Designing a minibinder against a DUF5082 domain-containing protein

The target is a DUF5082 domain-containing protein, and the binder is a minibinder of 72 residues.
Target sequence: MGQVDYNHINQLQRQVDQHRASLSTATAEIASIDEKLERLRCAKASVGAIQGDVHQIKVSVMAKRDQPDWKGERKDRLMSSWEEFSHDYHHFQLELDAYYDAICDTITRLENQKYEQQGLIGWCQSMINSLGNEIEKLFHIREG
Starting binder: MDDDFRRSDRRFAALDEDVDDILEYILLQLVRVMARGFDLLLASSGDDDPDEWLEFFLKLWRLFPRFRRLRR

In silico complex, binder last:
């Protein structure tokens, strides 16, 4: 009862401590997300360049296949091997495109998760500030 | 939550943890496909130009951090 209500102050201080713990957790989560984003963005750039190179090499290789004077009797087996290669090359291009798209999707998911953590940090900081104000007023209630 | 089954290509389920390992696997598959293409070029033409493939291969080496270790 007396001058300062230390029981109430202690209760508010425990709430501040809970928000500080949440703030620390969200901050660590953002650091983890940023590390993953850096690696994914580097991979995205590398894969994008490789997609272009793979396309250009396919065009160059297929142009050398189409020789008008090429008519050896044993070329049927060679043409079958070219068809197999073309199929396998195209399959690889589809896999590379799927990987690129998965990288893009993962970056977006992590960016959205980061926004959520940033919102939690803002809310925790606001609560800590408001609770700190209430604690200060409880220490000065007798002066006024 | 409802979209987890539709979004999963299972090879990419942990991409945020495994991106570099998966990239290495994909680039090794590319090297294997390119080597087959080179062999077919040699078998199909007596007048092959390997410099274009060597330049691309060197570019791949510079993109692989683990291959850059071997260069140094």
């Amino acid at each position: 009862m007396g001058q300062v209500d230390y029981n109430h102050i202690n209760q508010l201080q425990r709430q501040v401590d809970q928000h500080r713990a949440s703030l620390s957790t969200a901050t660590a989560e953002i650091a983890s997300i940023d590390e993953k984003l850096e690696r994914l963005r580097c991979a995205k750039a590398s894969v994008g360049a490789i997609q272009g190179d793979v396309h250009q090499i396919k065009v160059s290789v297929m142009a050398k296949r189409d020789q008008p004077d090429w008519k050896g009797e044993r070329k049927d087996r060679l043409m079958s091997s070219w068809e197999e290669f073309s199929h396998d090359y195209h399959h690889f291009q589809l896999e590379l495109d799927a990987y690129y798209d998965a990288i893009c999707d993962t970056i977006t998911r992590l960016e959205n998760q980061k926004y959520e953590q940033q919102g939690l940090i803002g809310w925790c900081q606001s609560m800590i500030n408001s609770l700190g104000n209430e604690i200060e007023k409880l220490f000065h209630i007798r002066e006024g | 939550m409802d979209d987890d089954f539709r979004r999963s290509d299972r090879r990419f389920a942990a991409l945020d943890e495994d991106v570099d390992d998966i990239l290495e696997y994909i680039l090794l598959q590319l090297v294997r496909v390119m080597a087959r293409g080179f062999d077919l070029l040699l078998a199909s033409s007596g007048d092959d130009d390997p410099d274009e493939w060597l330049e691309f291969f060197l570019k791949l080496w510079r993109l692989f951090p683990r291959f850059r270790r071997l260069r140094r």
Nobody has measured binding here: the structures and the outcomes are all computed, and both are predictions.

Problem: The starting design is the first baseline. On helix 1, the binder's R11 forms a salt bridge with the target's E95, and in the loop that follows, L15 lies against Y99, A102 and I103. What happens with R11A/L15P?

Solution: The variant is predicted to bind far worse, so the baseline stays. Its modelled placement is too uncertain to read new contacts. Alanine has no charge to offer E95, which may be part of the cost, but the two swaps can't be separated.

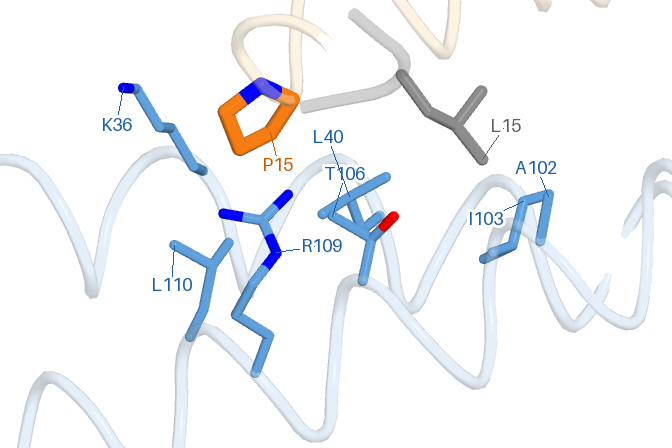
L15P, old side chain gray and new one orange, near the target's A102, I103 and T106 in blue. Here and below, any dashes link polar atoms that lie close in one sampled model; a bond that most other predictions lack is treated as absent in the text.

Problem: L15P returns, now beside L41I. The binder's L41, late in helix 2, touches the target's K64 and W82. How does L15P/L41I compare with the same baseline?

Solution: It ranks worse, and the baseline is unchanged. Again no contacts can be read with any trust. Proline is smaller than leucine and may fill the space by Y99 less well, though L41I could share the blame.

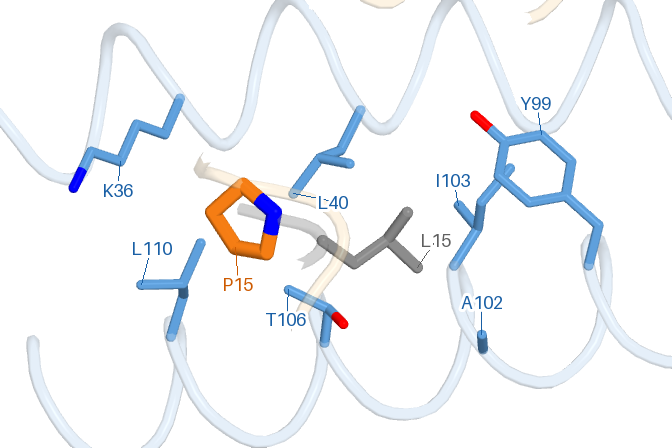
L15P near the target's Y99, A102 and I103.

Problem: At the start of helix 2, the binder's V19 packs against the target's R39 and L40, and its backbone hydrogen-bonds to Y99. I22 also rests on Y99. What does V19A/I22R do?

Solution: Predicted affinity is far lower, and the baseline holds. The model doesn't settle on a clear placement. One plausible reason is that the pair trades oily surface for a smaller side chain and a charged one.

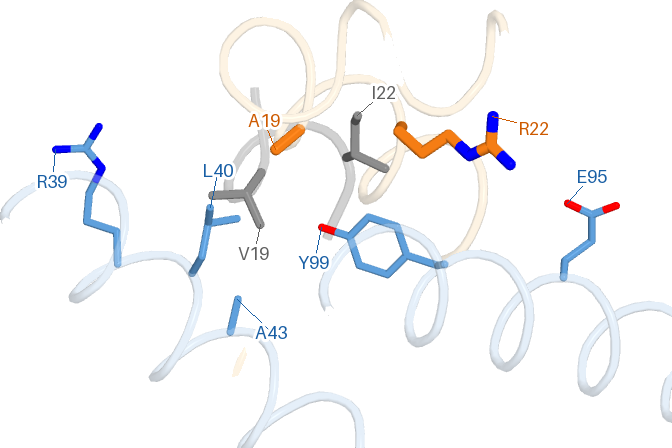
V19A and I22R near the target's R39, L40 and Y99.

Problem: Can the charge at position 11 be kept in another form? R11K replaces the partner of the target's E95, while G37Y puts a large ring on helix 2 where glycine only grazes F85.

Solution: The step is predicted to be harmful, and the baseline remains. With no reliable placement, the contacts don't explain why. Lysine keeps the positive charge, so the bulk of tyrosine is a possible culprit, but not a proven one.

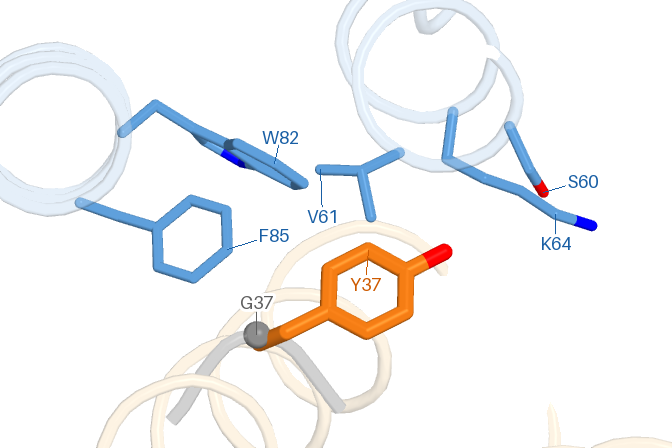
G37Y near the target's K64, W82 and F85.

Problem: L15 is tested with a polar side chain, L15N, together with V33M on helix 2. The binder's V33 touches the target's Y89. Is this pair any different?

Solution: It ranks worse, so it is not carried forward. M33 reaches D88 as well as Y89, but N15 has no lasting contact. Nearby, R11 loses E95, and D16 exchanges its salt bridges with K36 and R109 for one with R39. Polar asparagine probably suits the oily patch around A102 and I103 poorly.

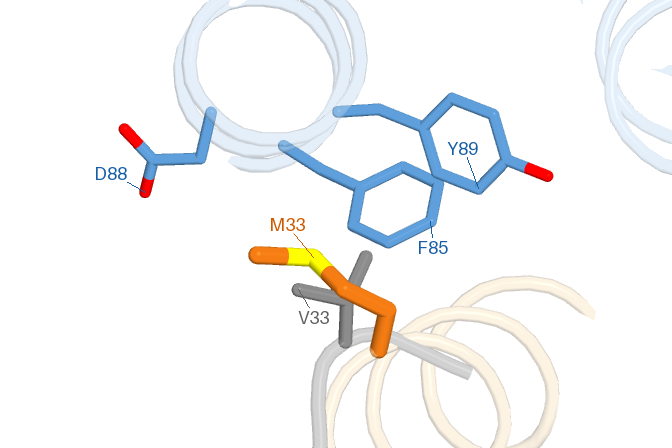
V33M near the target's F85, D88 and Y89.

Problem: Two binder residues without steady contacts change next: R32K on helix 2 and L70M near the end of helix 3. Does it matter what sits there?

Solution: The step is predicted to be advantageous, and R32K/L70M becomes the new baseline. The binder shifts. M70 now packs against the target's A43, S46 and V47, while K32 only brushes D88. Q29 gains H91 and R36 gains E84, but D16 no longer packs on K36 and L30 leaves V54. The added oily contact at M70 may help, though the swaps were not tested apart.

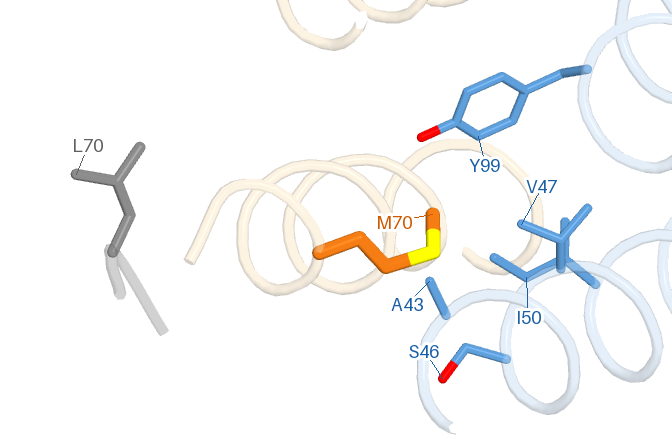
L70M near the target's A43, S46 and V47, with the old binder laid onto the new pose.

Problem: On helix 3 of this new baseline, the binder's W53 lies against the target's K64 and L63 against I50. What follows from W53Q/L63V?

Solution: The variant ranks far worse in the predictions, and the baseline stays. Its contacts can't be read. Both swaps reduce oily surface, which is a likely cost.

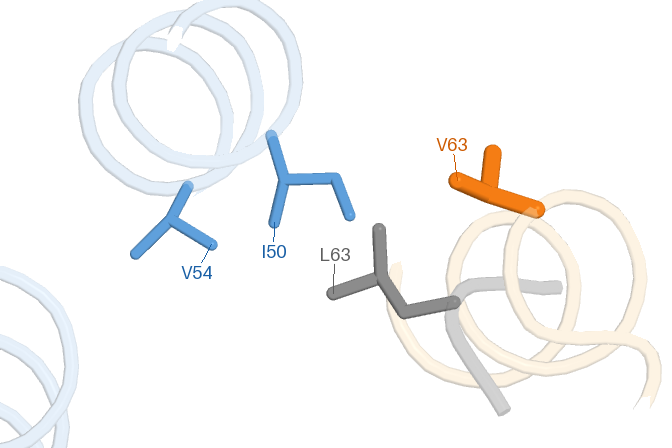
L63V near the target's I50 and V54, with the variant laid onto the earlier design's pose.

Problem: The binder's Q29, on helix 2, packs on the target's H91 and F92. E52, at the start of helix 3, touches K64 and forms a salt bridge with it. How does Q29Y/E52T fare?

Solution: It is predicted to be badly damaging, and the baseline is kept. The placement is unclear. Threonine is uncharged and so can't keep the salt bridge with K64, which may explain some of the drop.

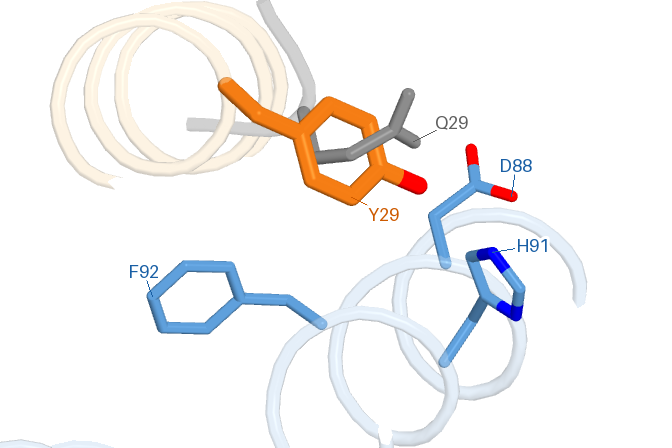
Q29Y near the target's D88, H91 and F92.

Problem: Would more aromatic surface serve helix 2? I26W changes a binder residue on the target's F92, E95 and Y99, and L40W changes one on S81, W82 and F85.

Solution: Predicted affinity is far lower, and the baseline doesn't move. No trustworthy contacts emerge. Tryptophan is much larger than either original, so crowding is a reasonable guess.

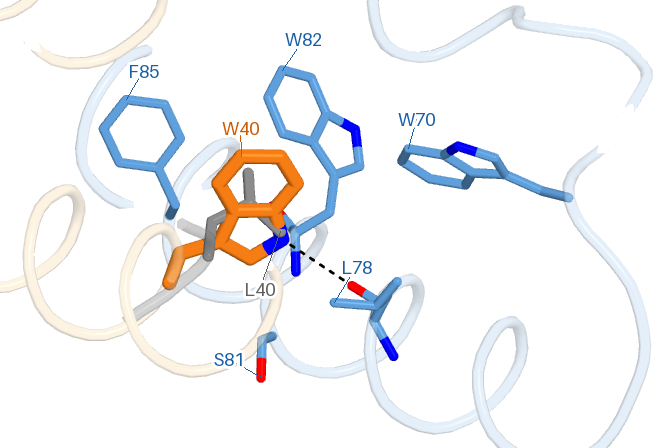
L40W near the target's S81, W82 and F85.

Problem: Now two modest swaps on helix 3. E52D keeps the charge that faces the target's K64, and F67Y adds a hydroxyl to a ring packed on I50, F92 and L96. How much can such small changes matter?

Solution: A great deal, it seems: the pair is predicted to bind far worse, and the baseline survives. The new contacts are too uncertain to use. Tyrosine's polar hydroxyl may be unwelcome among those oily residues, but E52D may contribute.

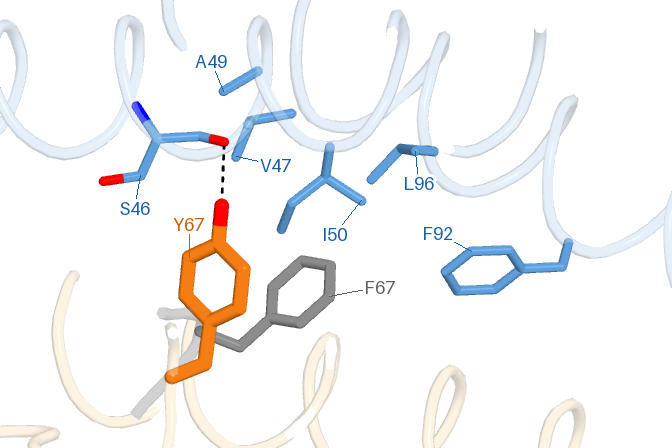
F67Y near the target's I50, F92 and L96.

Problem: L15N comes back with a new partner, A13Y. The binder's L15 now packs on the target's A102, I103 and T106, while A13, on helix 1, has no steady contact. What is the result?

Solution: The step ranks far worse, and the baseline stands. The model gives no firm placement. As before, a polar side chain fits poorly with A102 and I103, and the added bulk of Y13 may also hurt.

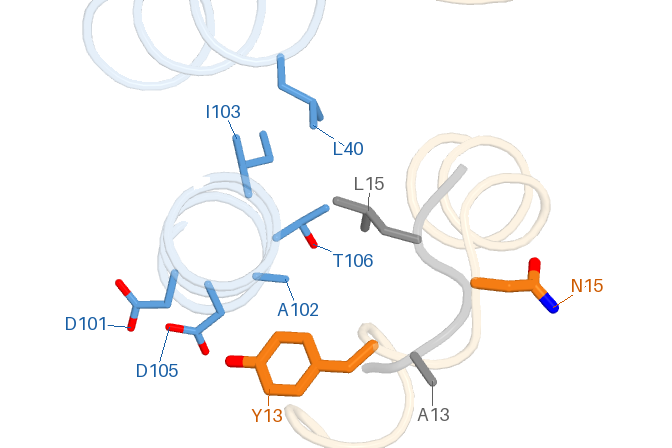
L15N and A13Y near the target's A102, I103 and T106, with the variant laid onto the earlier design's pose.

Problem: In the loop before helix 3, the binder's D47 forms a salt bridge with the target's R74. On helix 3, L60 packs on I57. What does D47L/L60M change?

Solution: It is predicted to be strongly harmful, and the baseline stays. L47 has no lasting contact, and M60 just grazes I57. Leucine can't replace the charge that paired with R74, a probable part of the loss.

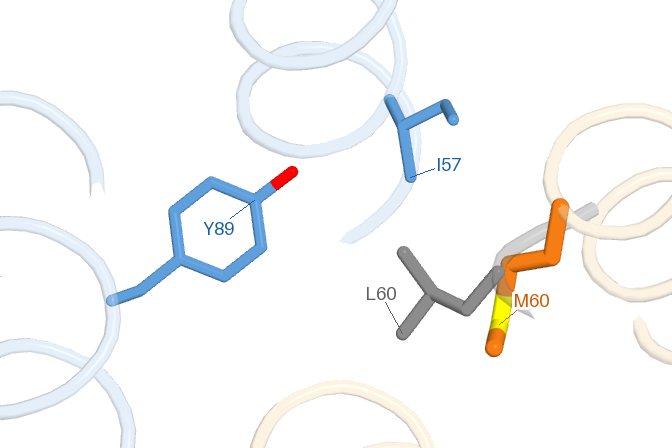
L60M near the target's I57 and Y89.

Problem: Position 47 changes again, this time as Q29R/D47S. The binder's Q29 touches the target's H91 and F92, and D47 still pairs with R74. Do these swaps pay?

Solution: The variant is predicted to bind worse, so it is set aside. R29 gains a hydrogen bond to H91 and a salt bridge with E95, and S47 packs on W70. Yet the R74 salt bridge is gone, and E52 no longer packs on K64. The lost charge pair may outweigh the gains.

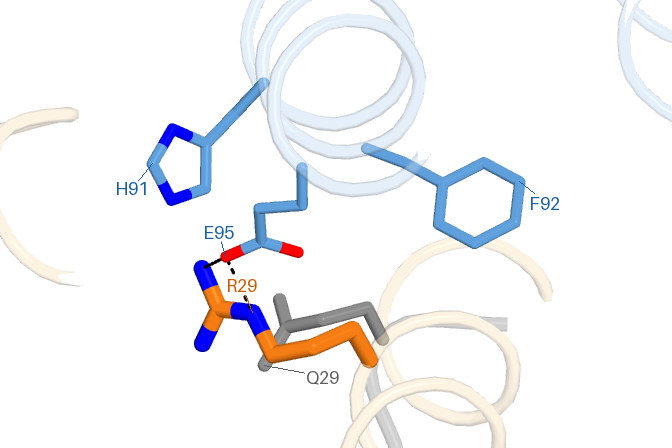
Q29R near the target's H91, F92 and E95.

Problem: The binder's R36, on helix 2, forms salt bridges with the target's E84 and D88 and packs on F85. K59, on helix 3, packs on I57. What becomes of R36Q/K59V?

Solution: Predicted affinity is far lower, and the baseline is unchanged. Its contacts remain unresolved. Glutamine has no charge for the two acids, a likely reason.

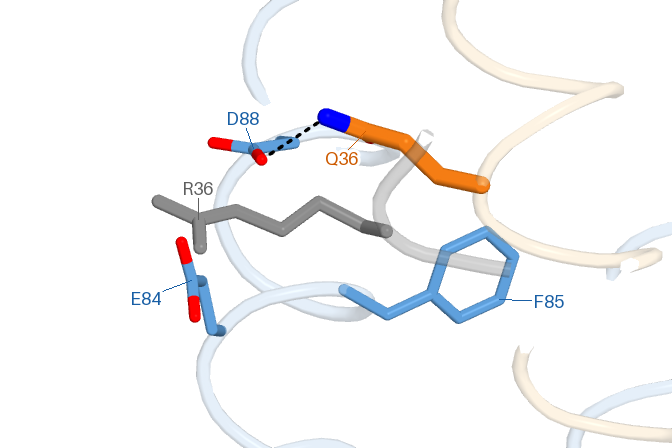
R36Q near the target's E84, F85 and D88.

Problem: L40, still on the target's S81, W82 and F85, now becomes smaller in L40V, while L60K puts a charge beside I57. How does L40V/L60K rank?

Solution: Far worse, by prediction, and the baseline holds. No clear placement is found. Valine offers less oily surface, and lysine brings a charge to an oily neighbour, so either could contribute.

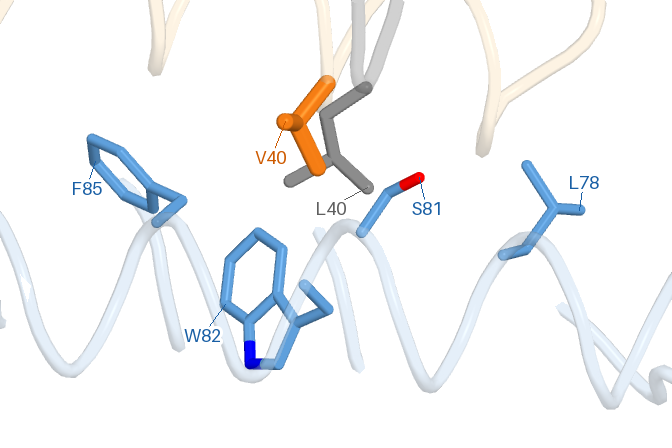
L40V near the target's S81, W82 and F85.

Problem: In the loop after helix 2, the binder's S45 makes a backbone hydrogen bond to the target's R74, and D48 just reaches Q67. What does S45R/D48H do there?

Solution: It is predicted to be damaging, and the baseline remains. R45 has no steady contact, and H48 only skims D69. L60 gains F85 and Y89, while Q29 loses F92. Placing a positive arginine near R74 may be unfavorable.

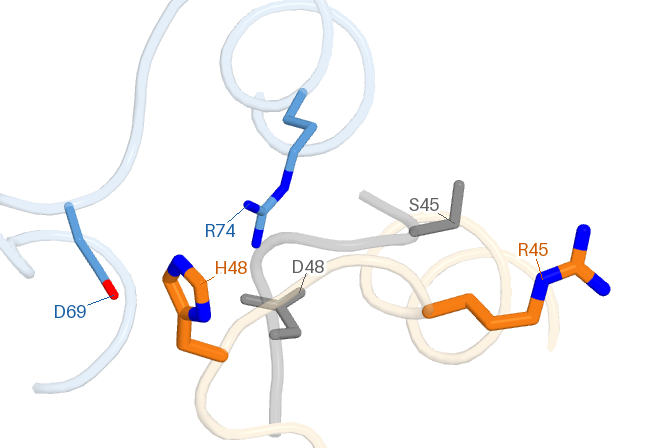
S45R and D48H near the target's D69 and R74, with the old binder laid onto the new pose.

Problem: R36Q is tried once more, with L30V in place of K59V. The binder's L30 packs on the target's F92. Does the new partner change the picture?

Solution: No: L30V/R36Q ranks far worse, and the baseline stays. The placement can't be trusted in detail. Losing the charge opposite E84 and D88 again offers a reason, with the smaller V30 as a second suspect.

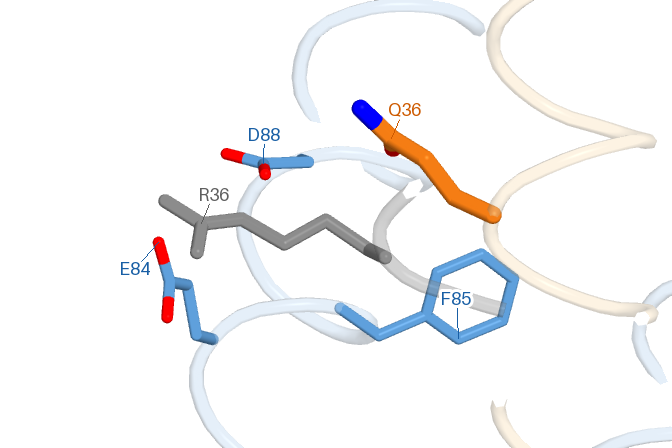
R36Q near the target's E84, F85 and D88.

Problem: The binder's I26 packs on the target's F92, E95 and Y99, and S45 keeps its backbone bond to R74. What comes of I26L/S45G?

Solution: The pair is predicted to be helpful and becomes the new baseline. L26 keeps E95 and Y99 but not F92. G45 hardly meets R74, while the backbone of S44 now bonds to it, and D16 packs on K36. These mixed contacts don't clearly explain the gain.

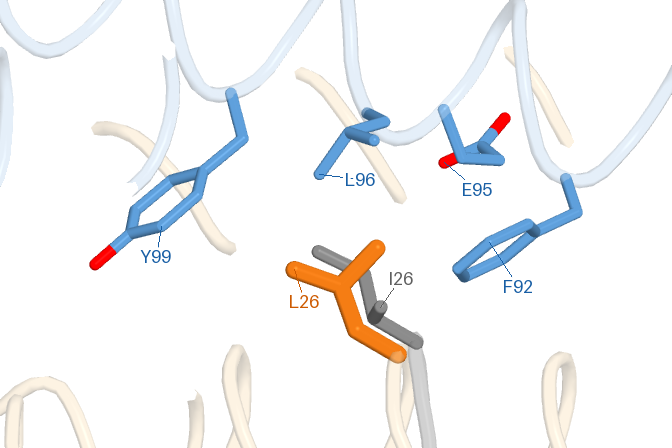
I26L near the target's F92, E95 and Y99.

Problem: Are the rings needed, or only their oiliness? F12L changes a helix 1 residue on the target's A98, Y99 and A102. F56L changes a helix 3 residue on I57, V61, F85 and Y89.

Solution: The step is predicted to bind far worse, and the baseline stays. L12 has no steady contact, L56 keeps V61 and gains K64 but loses the rest, and D16 lets go of K36. Leucine probably covers less surface than phenylalanine.

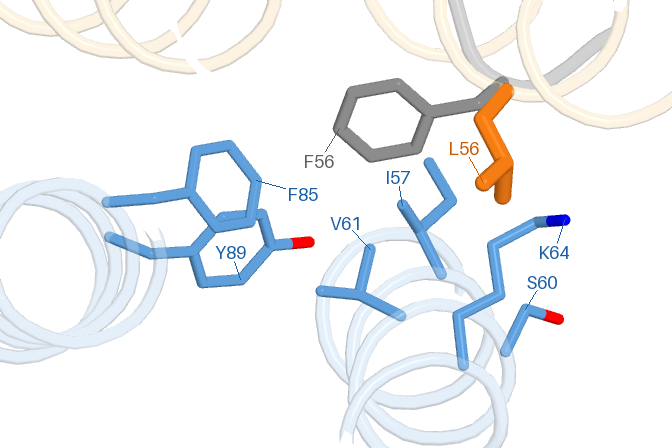
F56L near the target's I57, V61, F85 and Y89.

The best design overall is therefore the one from I26L/S45G, which also carries R32K/L70M. It is predicted to bind far better than the starting design.
Final binder: MDDDFRRSDRRFAALDEDVDDILEYLLLQLVKVMARGFDLLLASGGDDDPDEWLEFFLKLWRLFPRFRRMRR

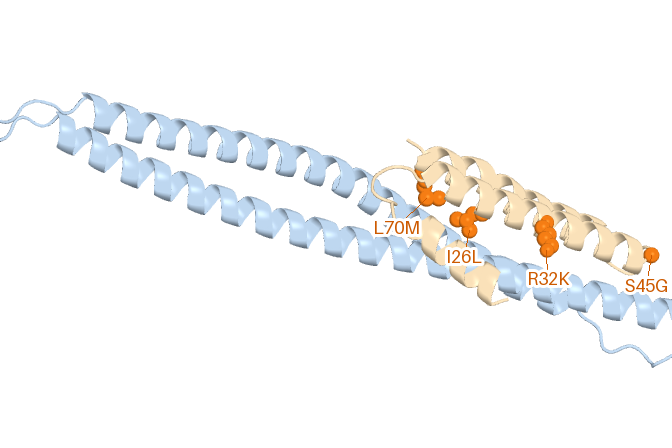
The whole final complex, target pale blue and binder pale orange, with the side chains that differ from the start as orange spheres.

What does this target want from a binder? The predictions favor oily side chains of the right size along its helices. Near Y99, A102 and I103, they favor F12 and L15; proline and asparagine at 15 appear only in losing steps. Beside W82 and F85, leucine at 40 ranks above both valine and tryptophan. On helix 3, W53, F56, L60, L63 and F67 cover the stretch from I50 to K64 and reach F92 and L96, and every swap tried at them sits in a step that ranks far worse. M70, over A43, S46 and V47, belongs to a step that helps.

Charge should be matched around this oily surface. R11 faces E95, R36 faces E84 and D88, D16 faces K36 and R109, and E52 faces K64. R36Q fails with two different partners, which makes that position the better supported. D47 is less certain: both swaps there rank worse, yet its salt bridge with R74 is absent from the final model.

What should be avoided? The predictions speak against polar groups in the oily patches, lost charges opposite charged target residues, and large rings forced into helix 2. In the loop at 45, glycine appears in a winning step and arginine in a losing one. Nearly all these swaps came in pairs, so each lesson about a single position is a lead to test, not a settled rule.